# Fitting two helices against a galectin

The last residue of this galectin, a sugar-binding protein, is a phenylalanine. Its ring lies beside a patch of valine, leucine and isoleucine side chains bordered by charged residues. A 63-residue minibinder lays two helices across this surface.

Target sequence: MAGSFNVPHRTSLPEGIRVGTVLRIRGLVPDKAGRFYVNLLCSEEPGSDAALHFNPRLDESTVVFNSLERGTWGAEERGSGIPFQRGQPFDVLLIATEDGFKAVIADSEYHHFRYRIPPGRVRALEVGGDLQLELVKIF

Starting binder: MSAEEIEREFRELLREFLAEPMRRLERAARSGDPRAYRKRAEAVEELYRLAFNIFLKQLAREQ

A model of the two together, with the target as the first chain:
């Protein structure tokens, strides 16, 4: 309950991400939401690299996936459609597979983002932007 | 889609979600630490439920 109002939120991932790691993020998209994000960060310091930037954009009707290395964004990848709605809850799984992060949204596979940065370098999960956060869980 | 194909798809999904969690559960069982065992068992149960929900969604879309 208190966590659903504390955005941006960070969870430490001191052992990084291995094949088979499942990250679950649940929340609510506010009525006037533009965008929110989930970052898989390589350090807890400002300016950290991001192994994954997962960015639902209600204002562009798509989800953008990218990486950030030494301050430079990589090539954007965009999924098909926008499986989020303003005013509605959501349930996102980010699954570390052998060769990338698989995003499953509302129990449907949405996009597969091939690794650009080794997932073992991840040290933190950050969730921010236009959302009400209800749950963050690492399996 | 045949029953055999449906079963195979579900097994592949379960392997994706549960292969490593099941190995951790086995290690916890061998350790003799009942708190570690219960923690790992609870994670396996939850991951199974998540995988099952995904499977049901996939099955409904293939009809």
């Amino acid at each position: 309950m208190a966590g659903s109002f504390n955005v941006p939120h960070r969870t430490s991932l001191p052992e990084g991400i291995r094949v088979g790691t499942v990250l679950r993020i649940r929340g609510l998209v506010p009525d006037k939401a533009g965008r929110f994000y989930v970052n898989l960060l390589c350090s807890e310091e400002p300016g950290s690299d991001a192994a994954l930037h997962f960015n639902p954009r209600l204002d562009e009707s798509t989800v953008v996936f990218n990486s950030l290395e030494r301050g430079t964004w990589g090539a954007e990848e965009r999924g098909s459609g926008i499986p989020f709605q303003r005013g509605q809850p959501f349930d996102v799984l980010l699954i570390a597979t052998e060769d990338g992060f698989k995003a499953v949204i509302a129990d449907s596979e949405y996009h597969h983002f091939r690794y650009r940065i080794p997932p073992g370098r991840v040290r933190a999960l950050e969730v921010g932007g236009d959302l009400q956060l209800e749950l963050v869980k690492i399996f | 889609m045949s029953a055999e194909e449906i079963e195979r798809e579900f097994r592949e999904l379960l392997r994706e979600f549960l292969a490593e969690p099941m190995r951790r559960l086995e290690r916890a069982a061998r350790s003799g630490d009942p708190r570690a065992y219960r923690k790992r068992a609870e994670a396996v149960e939850e991951l199974y439920r998540l995988a099952f929900n995904i499977f049901l969604k996939q099955l409904a879309r293939e009809q």

Every structure here, and every gain or loss in binding, comes from computation and has not been checked by experiment. Each step makes substitutions in the working design, the best binder so far. The substituted residues always belong to the binder, and the partners they touch belong to the target.

## Helix 1 and the edges of the site

Q: What do E9Y and E20K do? Both sit on helix 1, where E9 has no lasting contact and E20 only grazes the target's V19.

A: Predicted affinity increases, and this becomes the working design. Y9 hydrogen-bonds to the target's E109, while K20 rests against G20 and hydrogen-bonds to T21 and the backbone of F139. Together, these contacts seem to outweigh the binder's F17 losing touch with V22.

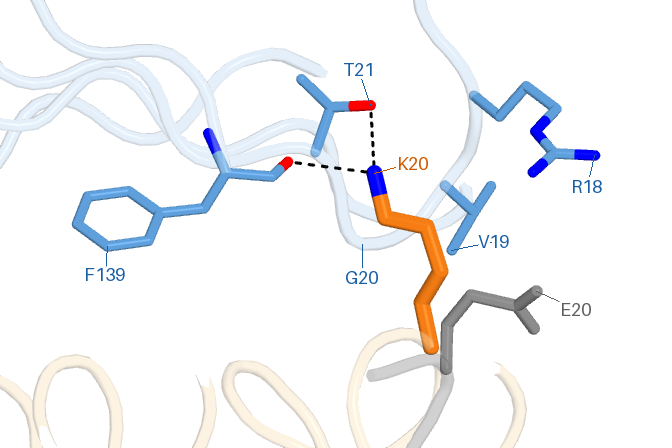
E20K, with the old side chain in gray, the new one in orange, and target residues including G20, T21 and F139 in blue. These views use one predicted model apiece and draw its polar contacts as dashes; a bond that most other predictions lack is treated as absent in the text.

## Around the target's F139

Q: On helix 2, E46 forms salt bridges with the target's R24 and K137 and touches F139, while L47 lies against V22 and F139. How do E46R and L47M fare?

A: They are expected to hurt badly. The binder can no longer be placed reliably on the target. Arginine facing two positive side chains is a likely cause, though the methionine may contribute.

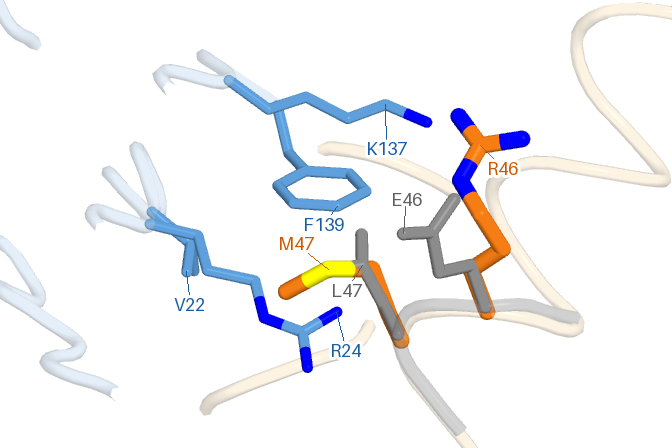
E46R and L47M, overlaid beside the target's V22, R24, K137 and F139.

Q: What about Y9F, K20D, E46L and L47A? The old residues supply the hydrogen bonds to the target's E109, T21 and F139, the bridges to R24 and K137, and packing against V22.

A: Predicted affinity falls. The binder sits differently, with L46 against the target's V104, D20 near the similarly charged D91, and F9 and A47 without partners. Removing so many polar links probably frees it from its earlier position.

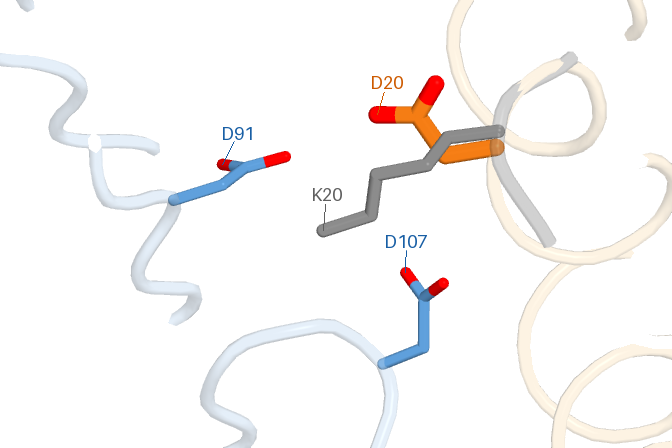
K20D, overlaid near the target's D91 and D107.

Q: The next step combines Y9F, F17L, L47V and K57E. Y9 bonds to the target's E109, F17 covers L93 and I95, L47 meets V22 and F139, and K57 lies along D107 while bonding to the A106 backbone. What happens?

A: The set is predicted to be very harmful, and no convincing arrangement emerges. Smaller side chains may underfill the hydrophobic patch, and E57 may repel D107, but these effects cannot be separated.

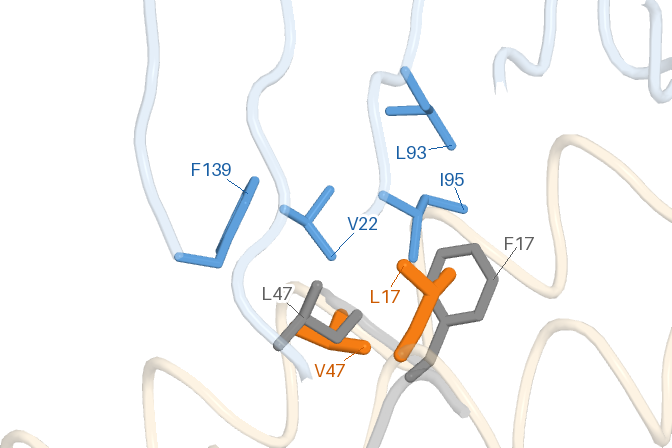
F17L and L47V with the target's V22, L93, I95 and F139.

Q: Y9 bonds to the target's E109, K20 bonds to T21 and F139, and Q58 has no regular partner. What comes of Y9R, K20E and Q58E?

A: Predicted affinity decreases. R9 only brushes E109 despite their opposite charges, E20 loses the lysine's contacts, and E58 brings negative charge near E109. Lost hydrogen bonds and added repulsion could both matter.

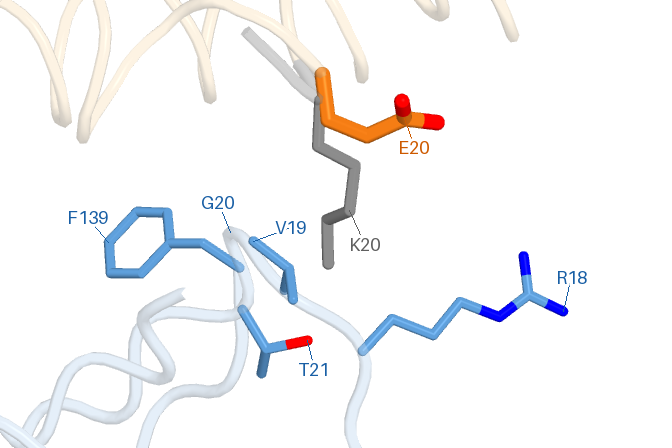
K20E beside the target's G20, T21 and F139.

## The hydrophobic center and its neighbors

Q: On helix 2, L50 nestles among the target's R24, L93 and F139, and I54 touches V104 and D107. What is the effect of L50I and I54Y?

A: Predicted affinity falls steeply, and the binder's position becomes uncertain. Isoleucine branches closer to the backbone than leucine and may fit poorly, while tyrosine may be too bulky at position 54.

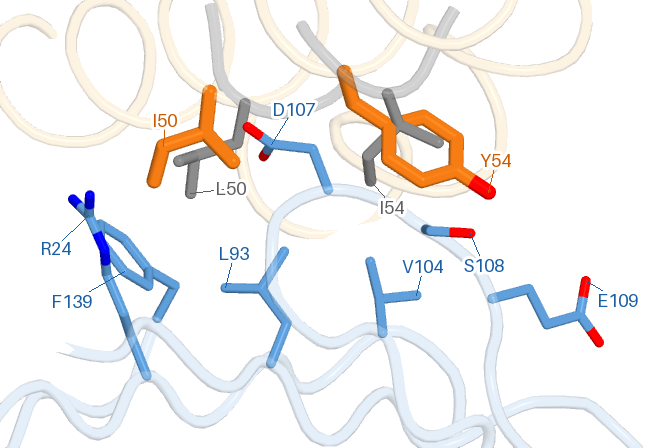
L50I and I54Y among the target's R24, L93, V104, D107 and F139.

Q: How does the design respond to K20S and E46W? K20 contacts the target's G20, T21 and F139, and E46 pairs with R24 and K137.

A: This pair is expected to hurt greatly. In a different binding arrangement, W46 lies against the target's I95, K102 and V104, and S20 hydrogen-bonds to D107. Tryptophan cannot replace the salt bridges and plausibly favors a greasier surface.

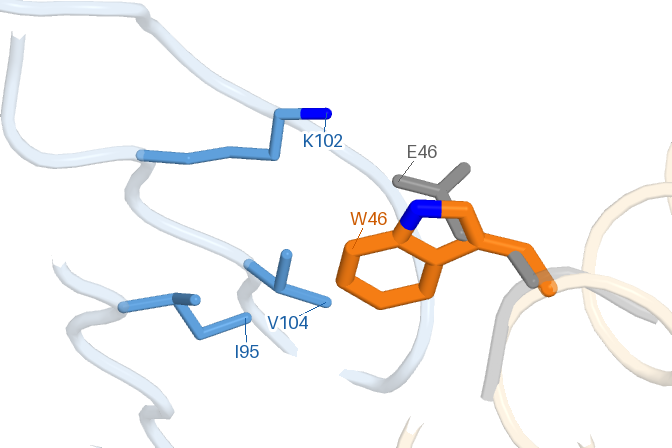
E46W, overlaid near the target's I95, K102 and V104.

Q: L47 and L50 together cover the target's V22, R24, L93 and F139. What do L47M and L50Q bring?

A: A large decrease in predicted affinity follows, with no dependable model of the complex. Glutamine puts a polar amide on a mostly nonpolar surface, which is probably costly, although L47M again clouds the attribution.

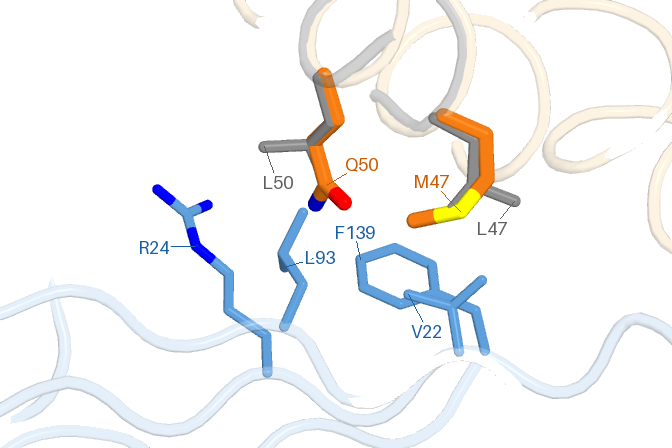
L47M and L50Q, overlaid beside the target's V22, R24, L93 and F139.

Q: What about E16Y, L47A and K57Y? E16 touches the target's I95 and forms a salt bridge with K102, L47 meets V22 and F139, and K57 contacts A106 and D107.

A: They are predicted to be strongly harmful. No placement is clear enough to reveal new contacts, but giving up a charge pair, a leucine's bulk and a lysine's hydrogen bond could loosen both helices.

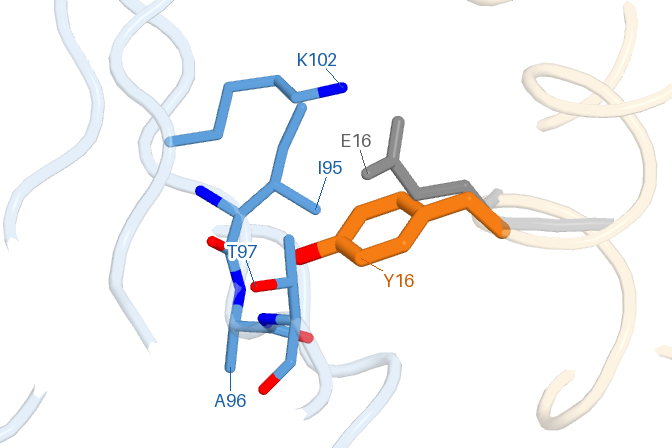
E16Y, overlaid near the target's I95, T97 and K102.

Q: F17 rests on the target's L93 and I95, L50 rests on R24, L93 and F139, and R61 hydrogen-bonds to S108. Where do F17M, L50P and R61K lead?

A: Predicted affinity falls sharply. M17 keeps only I95, and P50 and K61 scarcely reach the target. The binder's N53 gains contact with D107, but E16 leaves I95 and E46 loses its bridge to R24. Proline likely disturbs helix 2 as well as removing packing.

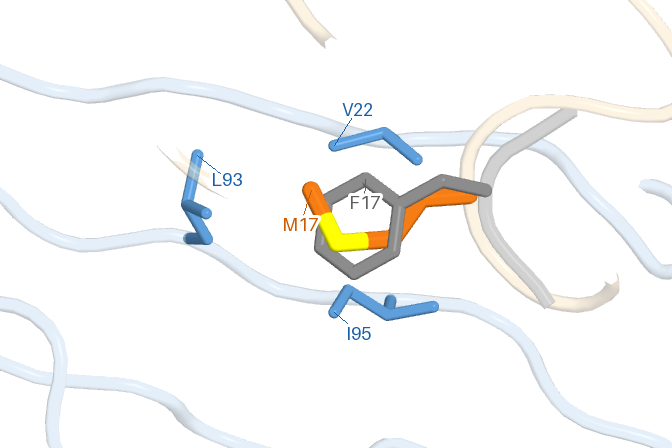
F17M with the target's V22, L93 and I95.

## The charged rim

Q: E12 has no lasting contact, K20 meets the target's G20, T21 and F139, and I54 touches V104 and D107. What do E12R, K20R and I54V do?

A: They are expected to help, and all three enter the working design. R12 forms a salt bridge with the target's E109, though it also nears the positive K102. R20 keeps G20 and F139 but not T21, and V54 keeps only D107. The binder's E16 leaves I95 and approaches E109. The new bridge is a plausible source of the gain, but it is not tested alone.

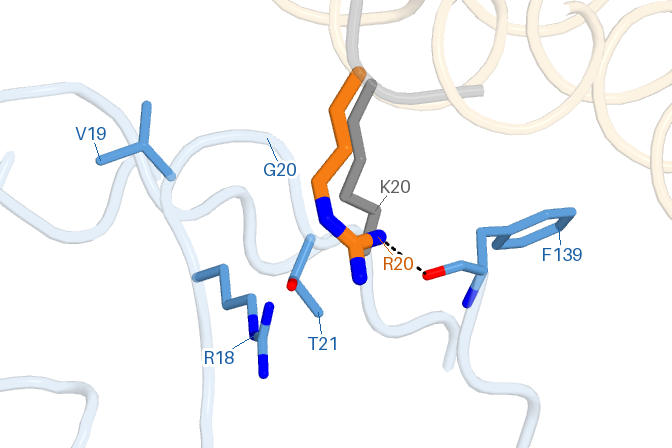
K20R beside the target's R18, G20, T21 and F139.

Q: What follows from E46R with N53Q? E46 bridges to the target's R24 and K137, whereas N53 just skims D107.

A: Predicted affinity decreases greatly. The binder adopts another arrangement in which neither new residue holds a contact. As with the earlier E46R, charge reversal is the likeliest explanation.

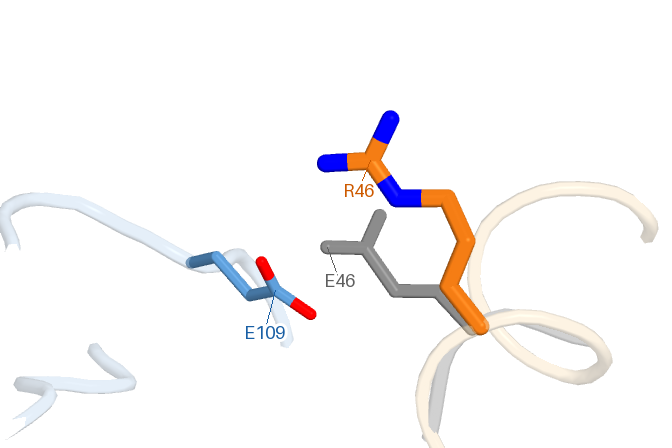
E46R in an overlay with the target's E109.

## Where both helices meet V22 and F139

Q: F17 covers the target's L93 and I95, P21 grazes G20, L47 covers V22 and F139, and R61 bonds to S108. How do F17V, P21Q, L47T and R61T fare?

A: The combination is predicted to be very harmful. Q21 gains packing and a backbone hydrogen bond at F139, and V17 touches V22 and I95. However, T47 hardly reaches F139 and T61 loses S108. The shorter side chains seem to give up more than Q21 adds.

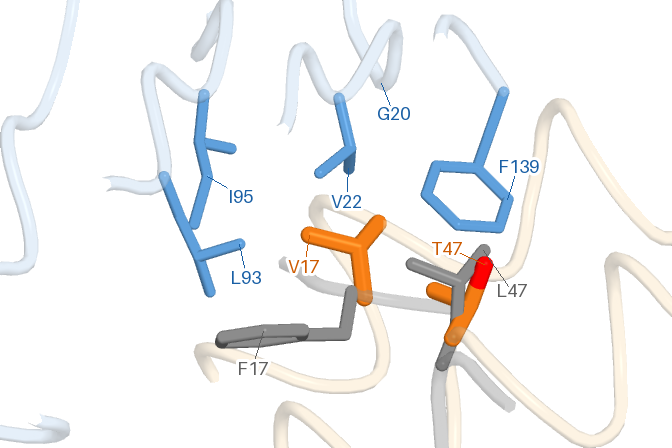
F17V and L47T with the target's V22, L93, I95 and F139.

Q: And L13V, R20H and L47V? L13 brushes the target's E109, R20 touches G20 and bonds to the F139 backbone, and L47 spans V22 and F139.

A: Predicted affinity falls a long way. V13 still only brushes E109, H20 touches G20 and T21 without the hydrogen bond, and V47 loses V22. The binder's P21 and R23 gain contacts with F139 and V19, respectively, apparently too little to compensate.

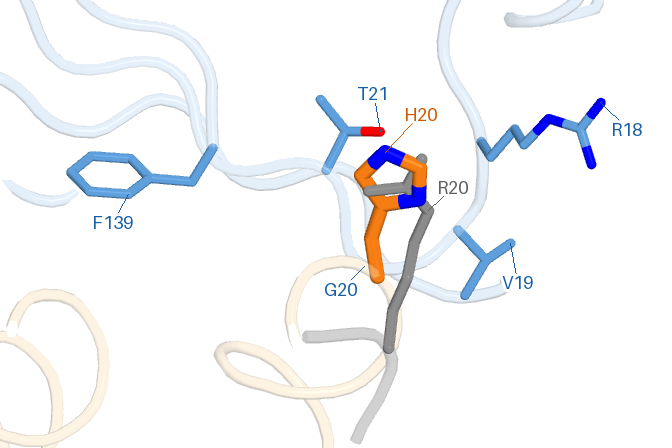
R20H beside the target's V19, G20, T21 and F139.

Q: The binder's R24 lightly touches F139, while E46 pairs with the target's R24 and K137. What happens with R24P and E46D?

A: These substitutions are expected to hurt severely. D46 keeps K137 and F139 but loses the target's R24, and P24 has no partner. Aspartate may be too short to make both bridges, and proline may also distort helix 1.

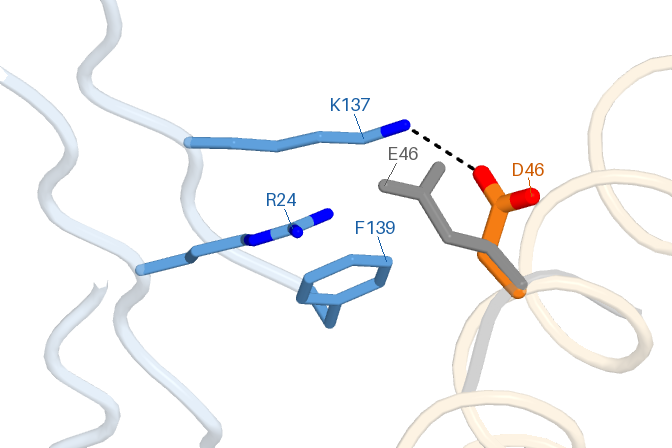
E46D with the target's R24, K137 and F139.

Q: What do I6A, L18V, A19G and A43H change? The first three positions, on helix 1, make no regular target contact, and A43 on helix 2 only grazes F139.

A: Predicted affinity rises, and the working design takes all four. H43 settles against F139, suggesting that its ring covers surface that alanine cannot reach. The other three still have no partners, so contacts do not explain any part they play.

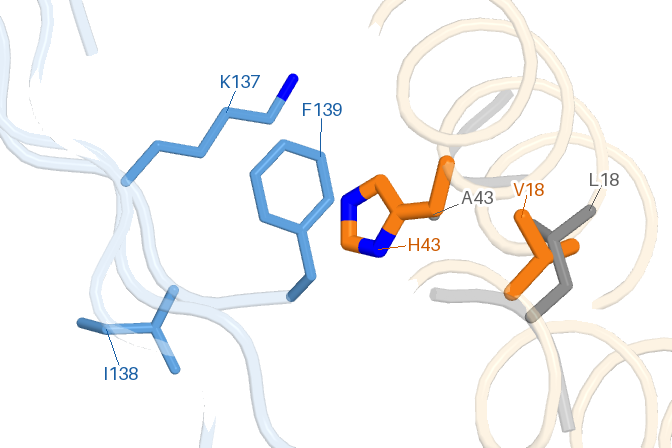
A43H and L18V with the target's K137, I138 and F139.

Q: R12 forms a salt bridge with the target's E109, as E46 does with R24 and K137. What is the result of R12A and E46Q?

A: Predicted affinity decreases sharply. The binder shifts, neither new residue keeps a contact, and R61 loses its bond to the target's S108. Glutamine is close to glutamate in size, which points to charge, although either substitution could be responsible.

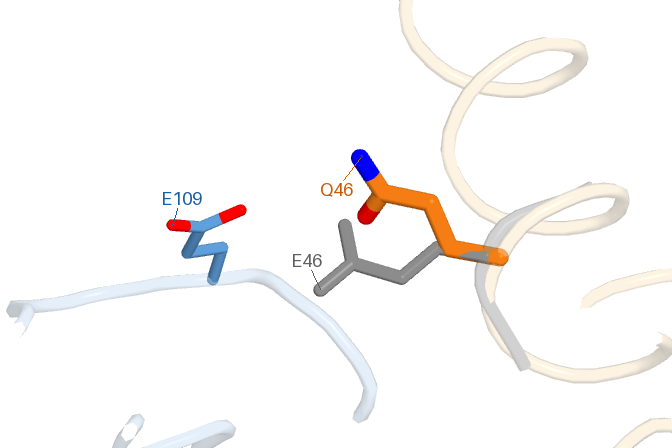
E46Q in an overlay with the target's E109.

## What this surface wants

The best design carries I6A, E9Y, E12R, L18V, A19G, E20R, A43H and I54V. Its predicted affinity is far above that of the starting binder, and its interface is modelled with confidence.

Final binder: MSAEEAERYFRRLLREFVGRPMRRLERAARSGDPRAYRKRAEHVEELYRLAFNVFLKQLAREQ

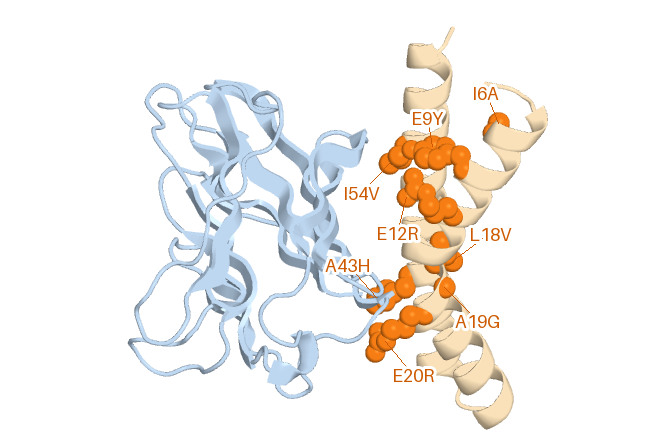
The final complex, with the target in pale blue, the binder in pale orange, and side chains that differ from the start as orange spheres.

The predictions favor a well-filled hydrophobic center, with the binder's F17, L47 and L50 covering the target's V22, L93, I95 and F139, and H43 adding a ring beside F139. They also favor glutamate at position 46, which has the charge and reach to pair with both R24 and K137 on the target. Every variant replacing it lowers predicted affinity, though each carries other substitutions too.

Around the rim, the preferred side chains are polar and matched to their partners. The binder's Y9 and R12 meet E109, E16 pairs with K102, K57 bonds to the A106 backbone, and R61 bonds to S108. A long lysine or arginine at position 20 suits the surface at the target's G20, and a compact isoleucine or valine at position 54 fits beside D107.

The predictions argue against shrinking the central hydrophobic residues or making them polar, removing or reversing the charge at position 46, and putting new prolines in the helices. Because the substitutions come in groups, these patterns deserve more weight than the reading of any single one.